# Fitting a nanobody to an archaeal DUF309 protein

A tryptophan stood out on the helical surface addressed by this nanobody, with a run of acidic side chains to one side and glutamines and small nonpolar residues to the other. It belonged to the target, a DUF309 domain-containing protein from Archaea.

Target sequence: MAPLGMSDDELWRAALRHHNACDYHEAHELFEDLWLELGNRADKDIVQALAQADALAVHLETGNLRAAQRLMRQLPQLAAALPDAWRGAELRPLREWVGTVGATIPPQGDVPPAERRPPPSIGERSG

Starting nanobody: QVQLQESGGGLVQAGGSLRLSCTVSGRTPSNYILGWFRQAAGKGREFVAAMRVRSGRTYHTDSVKGRFTISKDSAKNTMYLQMNSLKPEDTAVYYCAHFDAYSFGFTVEDVDNWGQGTQVTVSS

Structure prediction before any mutation:
């Protein structure tokens, strides 16, 4: 059962609203809750990529570059596998953001200084 | 550095209850995850339950859902695991574990810091 009685769709919509409001901490928690409820591996991988992208945003905001670097163990591969759209939302901009920002964070060693933009909003698929 | 100290383990009969405590000390971040793993003799450590300390959100592995409850007392920097309806299969060393707030998944590889462990033995 979803936390606090929320359905998968309610968790999805709430996570998107928080992401788009730049509330990446809450978005991450809602995506993790959705991940726990899903049974399909492909869907779980999509949601994990979204949760970890929001975690990356938080770590970059707070300067926790070691935690950001730990995400680079999985996040690039998960993000590269994101579909262009899923459950009515466009995911390509986020996939591209992870690729661009992630390339500035090596999986080992020191993380070089860089100005890193925040993630894009996740919009509805038009048409 | 985060330091974790478990207590409350012991011997209990099947069907009984036990409450484990994990006290957090040292330098701690403002938000993090505390959890419990257990290790039965001859097996690896497995995830039992966790809590996000800021939000209070909790997670449980399927085999303990409905029987174990995780809670906290923020004033004492202590997390509890209330274990009800105990079974011999719950016999293990229970370890308190600390995760970064944005860890995804609850695997052994995600744990930043471990406690020393406390033995729980459930007799038939």
């Amino acid at each position: 059962m979803a936390p606090l009685g929320m359905s998968d769709d309610e968790l999805w919509r709430a996570a998107l609203r928080h992401h788009n409001a730049c509330d990446y901490h809450e978005a991450h928690e809602l995506f993790e809750d959705l991940w726990l409820e899903l049974g399909n591996r492909a869907d779980k991988d999509i949601v994990q990529a979204l949760a970890q992208a929001d975690a990356l945003a938080v770590h970059l905001e707070t300067g926790n570059l070691r935690a950001a670097q730990r995400l680079m163990r999985q996040l690039p591969q998960l993000a590269a596998a994101l579909p262009d759209a899923w459950r009515g939302a466009e995911l390509r901009p986020l996939r591209e953001w992870v690729g661009t920002v992630g390339a500035t964070i090596p999986p080992q060693g020191d993380v070089p200084p860089a100005e890193r933009r925040p993630p894009p909003s996740i919009g509805e698929r038009s048409g | 550095q985060v330091q974790l100290q478990e207590s409350g383990g012991g011997l209990v009969q099947a069907g009984g209850s036990l409450r484990l405590s994990c006290t957090v000390s040292g330098r701690t971040p403002s938000n993090y995850i505390l959890g419990w793993f257990r290790q039965a003799a001859g097996k690896g450590r497995e995830f039992v339950a966790a809590m996000r300390v800021r939000s209070g959100r909790t997670y449980h592995t399927d085999s303990v859902k409905g029987r174990f409850t995780i809670s906290k007392d923020s004033a004492k920097n202590t997390m509890y695991l209330q274990m009800n309806s105990l079974k011999p299969e719950d016999t293990a060393v229970y370890y308190c574990a600390h995760f970064d707030a944005y860890s995804f998944g609850f695997t052994v590889e995600d744990v930043d810091n471990w406690g020393q462990g406390t033995q729980v033995t459930v007799s038939s």

Nothing was tested at the bench, so all structures and changes in binding are computed predictions.

In the starting design, the binder's CDR2 loop laid Arg52, Arg57 and Tyr59 along the target's acidic stretch of Glu29, Glu32 and Asp33. Its CDR3 loop set the rings of Tyr102 and Phe104 against the helices and paired Asp112 with target Arg70. A script chose the swaps, applying them each time to the best design so far.

## 1. Ser103Asn/Phe104Gly

The Ser103Asn/Phe104Gly candidate was expected to bind more weakly than the starting design, which was kept. Binder Ser103 had only grazed target His28 and Glu32, whereas Phe104 had nestled among target Glu32, Trp35, Gln48, Ala51 and Gln52. The candidate could not be placed reliably, so its contacts were unknown. Glycine removes the ring and loosens the backbone, a plausible cause, although the two CDR3 swaps were not separated.

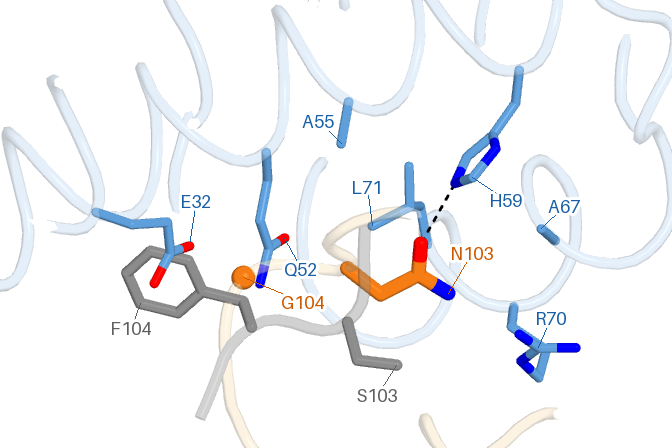
Ser103Asn/Phe104Gly with target residues including Glu32, Gln52 and Ala55, with old side chains in gray, new ones in orange and the target's in blue. Here and below, any dashes link polar atoms that lie close in one sampled model; some don't hold up in repeat predictions, and the text doesn't count them.

## 2. Arg57Lys/Tyr102Phe

Arg57Lys/Tyr102Phe had essentially no effect on predicted binding and was not carried forward. In CDR2, lysine preserved the salt bridge to target Asp33 but lost arginine's close fit against that residue and Pro3. In CDR3, phenylalanine still lay against target His25, His28, Ala55, Val58 and His59, without tyrosine's hydrogen bond to His25. Binder Tyr59 also stopped resting on target Glu32. Keeping the positive charge and the aromatic ring was apparently enough.

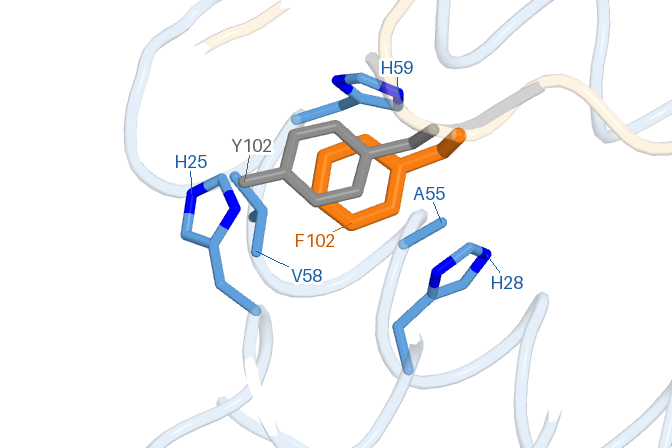
Tyr102Phe with target His25, His28, Ala55, Val58 and His59.

## 3. Asp100Glu/Gly105Ile/Asp110Ser

The binder's CDR3 was changed by Asp100Glu/Gly105Ile/Asp110Ser, and what followed was a gain in modelled binding. This became the best design so far. Asp100 had only skimmed the target, but the longer Glu100 formed a hydrogen bond with target Asn64. Where Gly105 had hardly met target Glu32, Ile105 pressed against it and made a backbone hydrogen bond to it. Ser110 gave up a faint contact with target Arg70.

The whole binder also shifted. Its Arg57 left target Pro3 and gained salt bridges to Glu26 and Glu29, while its Tyr59 let go of target Glu32. With so much moving together, no single swap could take the credit.

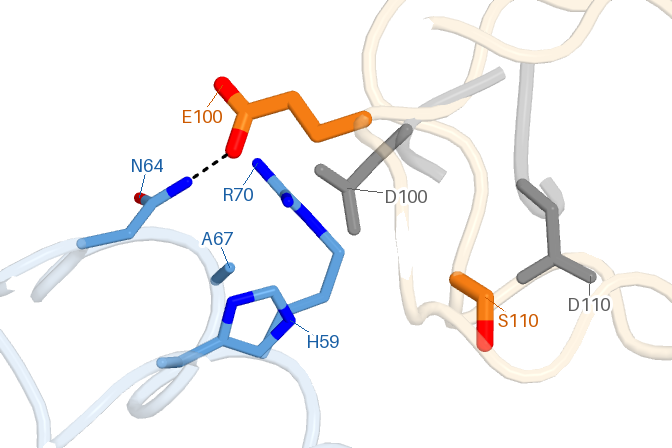
Asp100Glu and Asp110Ser with target His59, Asn64, Ala67 and Arg70.

## 4. Ile105Tyr

Ile105Tyr was predicted to be highly detrimental relative to the best design so far, and it was dropped. The isoleucine had held CDR3 against target Glu32, and with tyrosine no dependable arrangement of the complex emerged. A broad, rigid ring may have been hard to accommodate there.

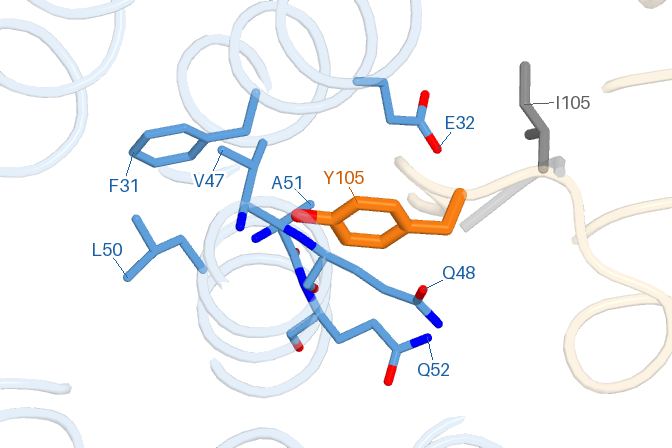
Ile105Tyr laid onto the earlier design's pose, with target residues including Phe31, Glu32, Gln48 and Ala51.

## 5. Ile105Val/Phe106Leu

With Ile105Val/Phe106Leu, the binder was computed to grip the target far worse, and neither swap was kept. Beside Ile105 and its contact with target Glu32, binder Phe106 had covered target Glu32, Trp35 and Leu36. The candidate had no trustworthy placement. Both CDR3 replacements were smaller but still hydrophobic, suggesting that shape or volume mattered at one or both positions.

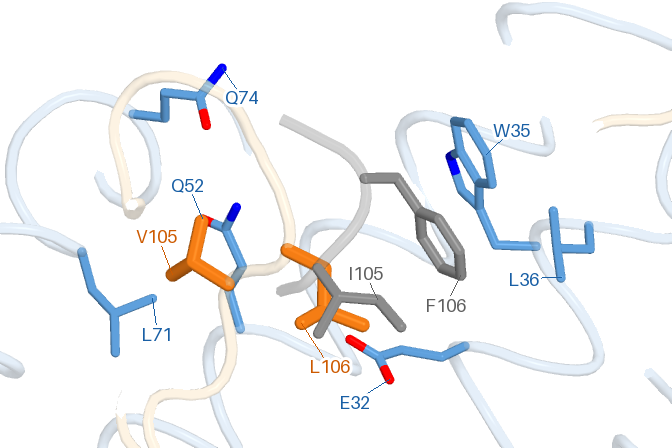
Ile105Val/Phe106Leu laid onto the earlier design's pose, with target residues including Glu32, Trp35 and Leu36.

## 6. Glu100Ala/Asp112Gln

The Glu100Ala/Asp112Gln candidate was expected to bind far more weakly than the best design so far and was set aside. In CDR3, Glu100 had hydrogen-bonded to target Asn64, and Asp112 had formed a salt bridge with target Arg70. Alanine's side chain cannot make the former, and neutral glutamine cannot make the latter. Removing both acids near a target arginine plausibly hurt, but the new complex was too uncertain to inspect.

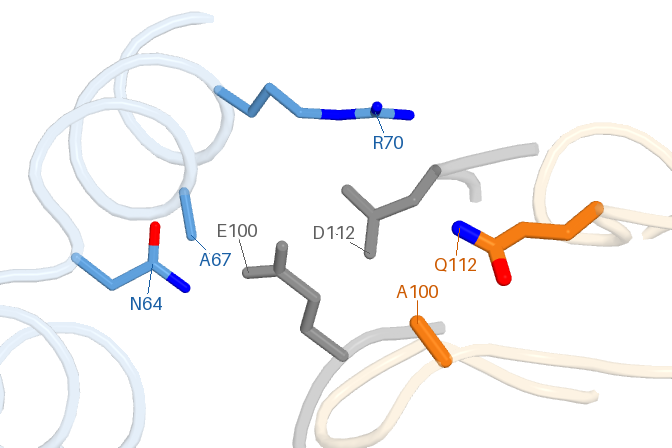
Glu100Ala/Asp112Gln with target Asn64, Ala67 and Arg70.

## 7. Tyr59Arg/Thr107Ile

Tyr59Arg/Thr107Ile greatly improved predicted binding, and both swaps were carried forward. In CDR2, Tyr59 had simply leaned on target Leu36. Arg59 kept that contact, added salt bridges to target Glu29, Glu32 and Asp33, and hydrogen-bonded to the backbone of Glu29. In CDR3, residue 107 only brushed target Gln48 and Gln74 before and after. Meanwhile, binder Arg52 lost contacts with target Glu29 and Glu32, and binder Tyr102 eased off target His59.

Arginine suited these acidic surroundings, but its charge was not necessarily the cause. Removing the tyrosine ring or adding the isoleucine could also have helped.

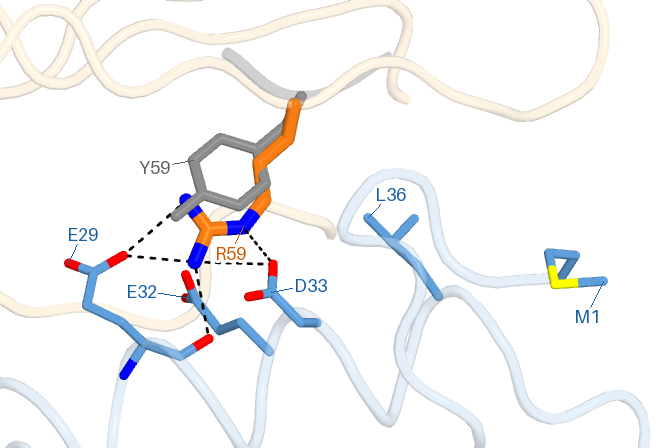
Tyr59Arg with target Met1, Glu29, Glu32, Asp33 and Leu36.

## 8. Ile33Val

The binder was changed by Ile33Val, and the computed result was stronger binding, making this the best design so far. The CDR1 residue made no lasting contact with the target in either form. Elsewhere, binder Tyr102 settled back against target His59, and binder Lys65 lost a salt bridge to target Glu37. These changes did not clearly explain the gain.

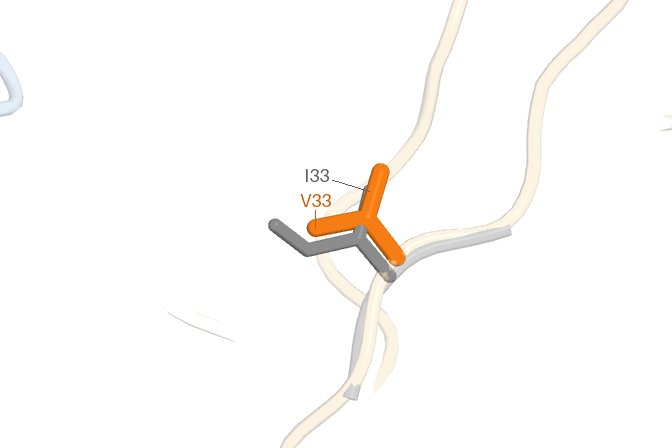
Ile33Val in the binder, with no target residue near enough to be drawn.

## 9. Phe99Met

Phe99Met was predicted to be beneficial relative to the best design so far, and it was adopted. Neither side chain at this early CDR3 position steadily touched the target. Binder Arg59 lost its salt bridge to target Glu29, binder Tyr102 its packing against target His59, and binder Ser103 a backbone hydrogen bond to target His28. The contacts therefore offered no explanation, though flexible methionine may have supported the loop differently.

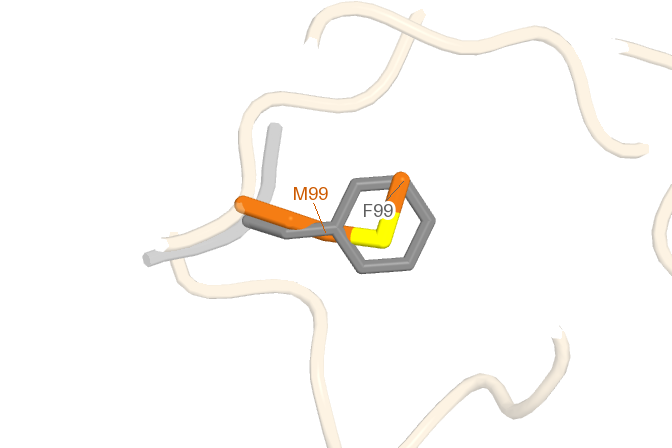
Phe99Met in the binder, with no target residue within drawing range.

## 10. Phe104Trp

With Phe104Trp, the binder's modelled grip was far worse, so phenylalanine stayed. The larger ring still met target Trp35, Gln48, Ala51 and Gln52, but no longer Glu32. Binder Ile105 also lost its backbone hydrogen bond to that glutamate, and binder Glu100 came away from target Ala67. The extra bulk seemed to disturb the seating of CDR3.

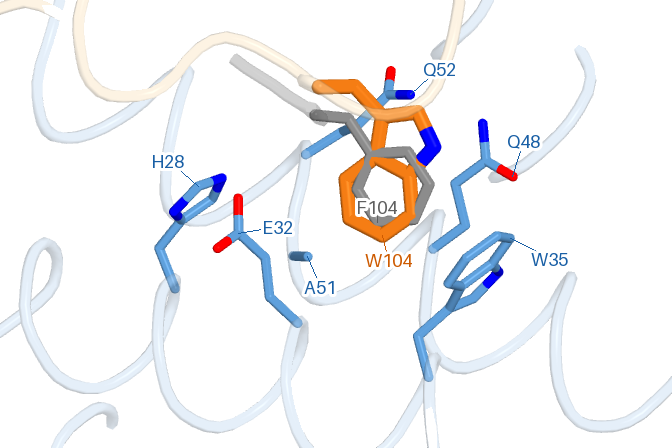
Phe104Trp with target His28, Glu32, Trp35, Gln48, Ala51 and Gln52.

## 11. Arg52His/Arg57Ile/Tyr102Ser

The Arg52His/Arg57Ile/Tyr102Ser candidate was expected to show much weaker binding and was discarded. In the best design so far, Arg52 formed salt bridges with target Glu29 and Glu32, and Arg57 with target Glu29 and Asp33. His52 scarcely reached those glutamates, and Ile57 had no stable partner.

In CDR3, Ser102 kept only glancing contacts where tyrosine had covered target His25, His28, Ala55 and Val58. Binder Ile105 also lost its packing against target Glu32, although binder Asp112 regained a salt bridge to target Arg70. Lost charge and lost aromatic surface could each have contributed.

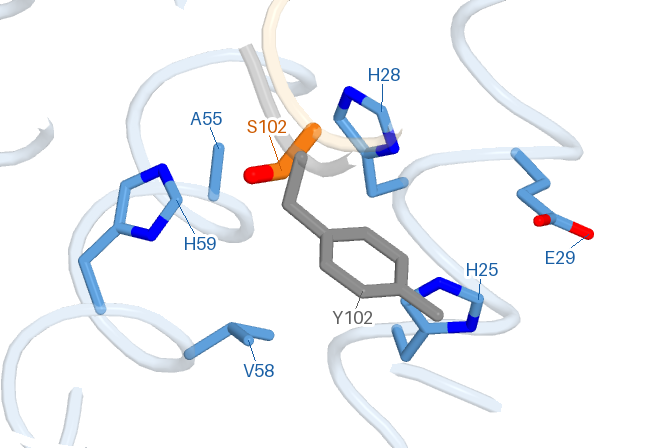
Tyr102Ser with target His25, His28, Glu29, Ala55, Val58 and His59.

## 12. Ile105Leu/Phe106Ile

Ile105Leu/Phe106Ile sharply weakened predicted binding and was not kept. The original CDR3 pair had lain across target Glu32, Trp35 and Leu36, while the candidate found no convincing position. As in candidate 5, an aliphatic side chain replaced the ring of Phe106. That hinted at a need for the ring, but position 105 changed both times too.

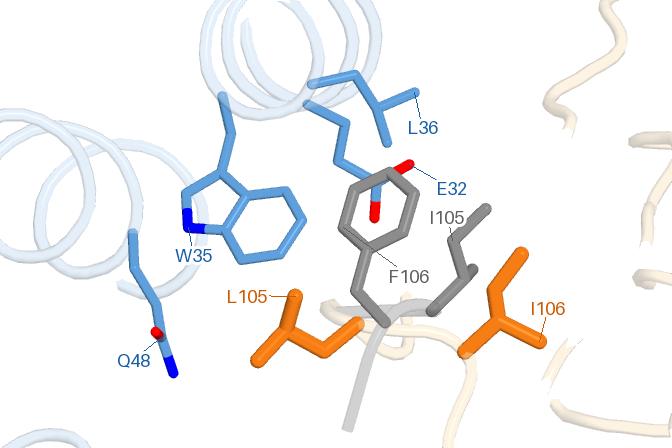
Ile105Leu/Phe106Ile with target Glu32, Trp35, Leu36 and Gln48.

## 13. Arg57Tyr

The binder's CDR2 was changed by Arg57Tyr, and a large loss of computed binding followed, so arginine stayed. It had touched target Met1 and formed salt bridges with Glu29 and Asp33. Tyrosine instead lay against target Trp35 and Leu36 in a shifted complex. Binder Asn31 gained hydrogen bonds to target Glu29 and Glu32, but binder Arg52 and Arg59 lost their holds on Glu29. Together with the tolerated lysine in candidate 2, this suggested that positive charge mattered at position 57.

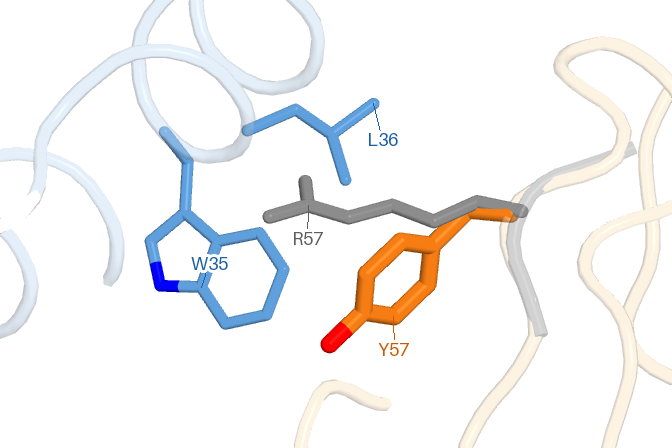
Arg57Tyr with target Trp35 and Leu36, the old binder laid onto the new pose.

## 14. Arg52Asn/Ile105Arg

Arg52Asn/Ile105Arg was predicted to be roughly neutral, leaving the best design so far unchanged. Asn52 gave up the salt bridges from CDR2 to target Glu29 and Glu32. Arg105 supplied them from CDR3 while preserving isoleucine's packing and backbone hydrogen bond with Glu32. Binder Arg59 and Tyr102 also gained contacts with target Glu29, and binder Ala101 a backbone hydrogen bond to target His59. One loop's charge apparently stood in for the other's, and flexible arginine seemed to fit where tyrosine had not.

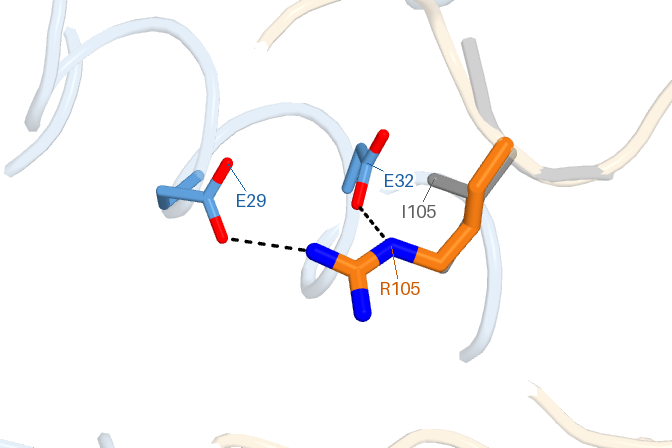
Ile105Arg with target Glu29 and Glu32.

## 15. Arg59Leu

With Arg59Leu, the binder was modelled to grip about as well as before, and the swap was not adopted. Leucine rested against target Asp33 and Leu36, without arginine's salt bridges to Glu32 and Asp33 or its hydrogen bond to the Glu29 backbone. Binder Arg52 took over that hydrogen bond and the bridge to Asp33, while binder Glu100 traded target Ala67 for a salt bridge with Arg70. Charge at position 59 thus appeared dispensable, perhaps because a neighbour could compensate.

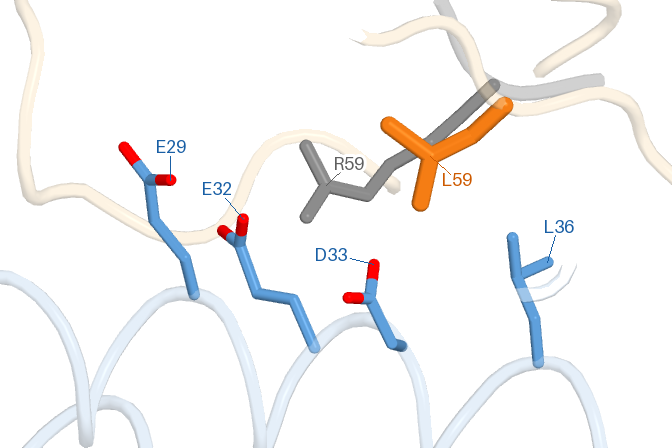
Arg59Leu with target Glu29, Glu32, Asp33 and Leu36.

## The final design and what the target favored

The best design overall was candidate 9, which carried Ile33Val/Tyr59Arg/Phe99Met/Asp100Glu/Gly105Ile/Thr107Ile/Asp110Ser. It was predicted to bind far better than the start, with a confidently modelled interface.

Final nanobody: QVQLQESGGGLVQAGGSLRLSCTVSGRTPSNYVLGWFRQAAGKGREFVAAMRVRSGRTRHTDSVKGRFTISKDSAKNTMYLQMNSLKPEDTAVYYCAHMEAYSFIFIVESVDNWGQGTQVTVSS

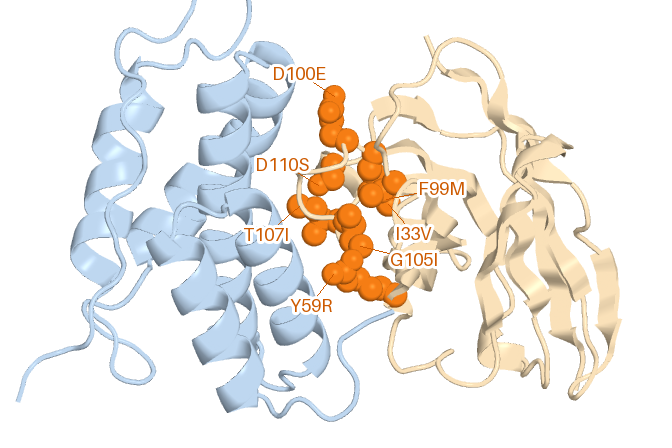
The whole final complex, with the target in pale blue, the binder in pale orange and side chains that differ from the start as orange spheres.

The predictions favored positive charge facing target Glu29, Glu32 and Asp33, supplied by binder Arg52, Arg57 and Arg59. The case was clearest at position 57. Position 59 also accepted leucine, and the charge at 52 could move to 105.

In CDR3, they favored an aromatic ring at 102 against target His25, His28, Ala55 and Val58, and phenylalanines at 104 and 106 beside target Trp35. Between the phenylalanines, isoleucine or arginine preserved the backbone hydrogen bond to target Glu32. Acids at binder positions 100 and 112 appeared worth keeping, though they were only removed together, and binder Val33 and Met99 helped without steady target contact.

The clearest things to avoid, by these predictions, were tryptophan at 104 and tyrosine at 57 or 105. Removing the rings at 102, 104 or 106 was also disfavored, although that evidence always came from combined swaps.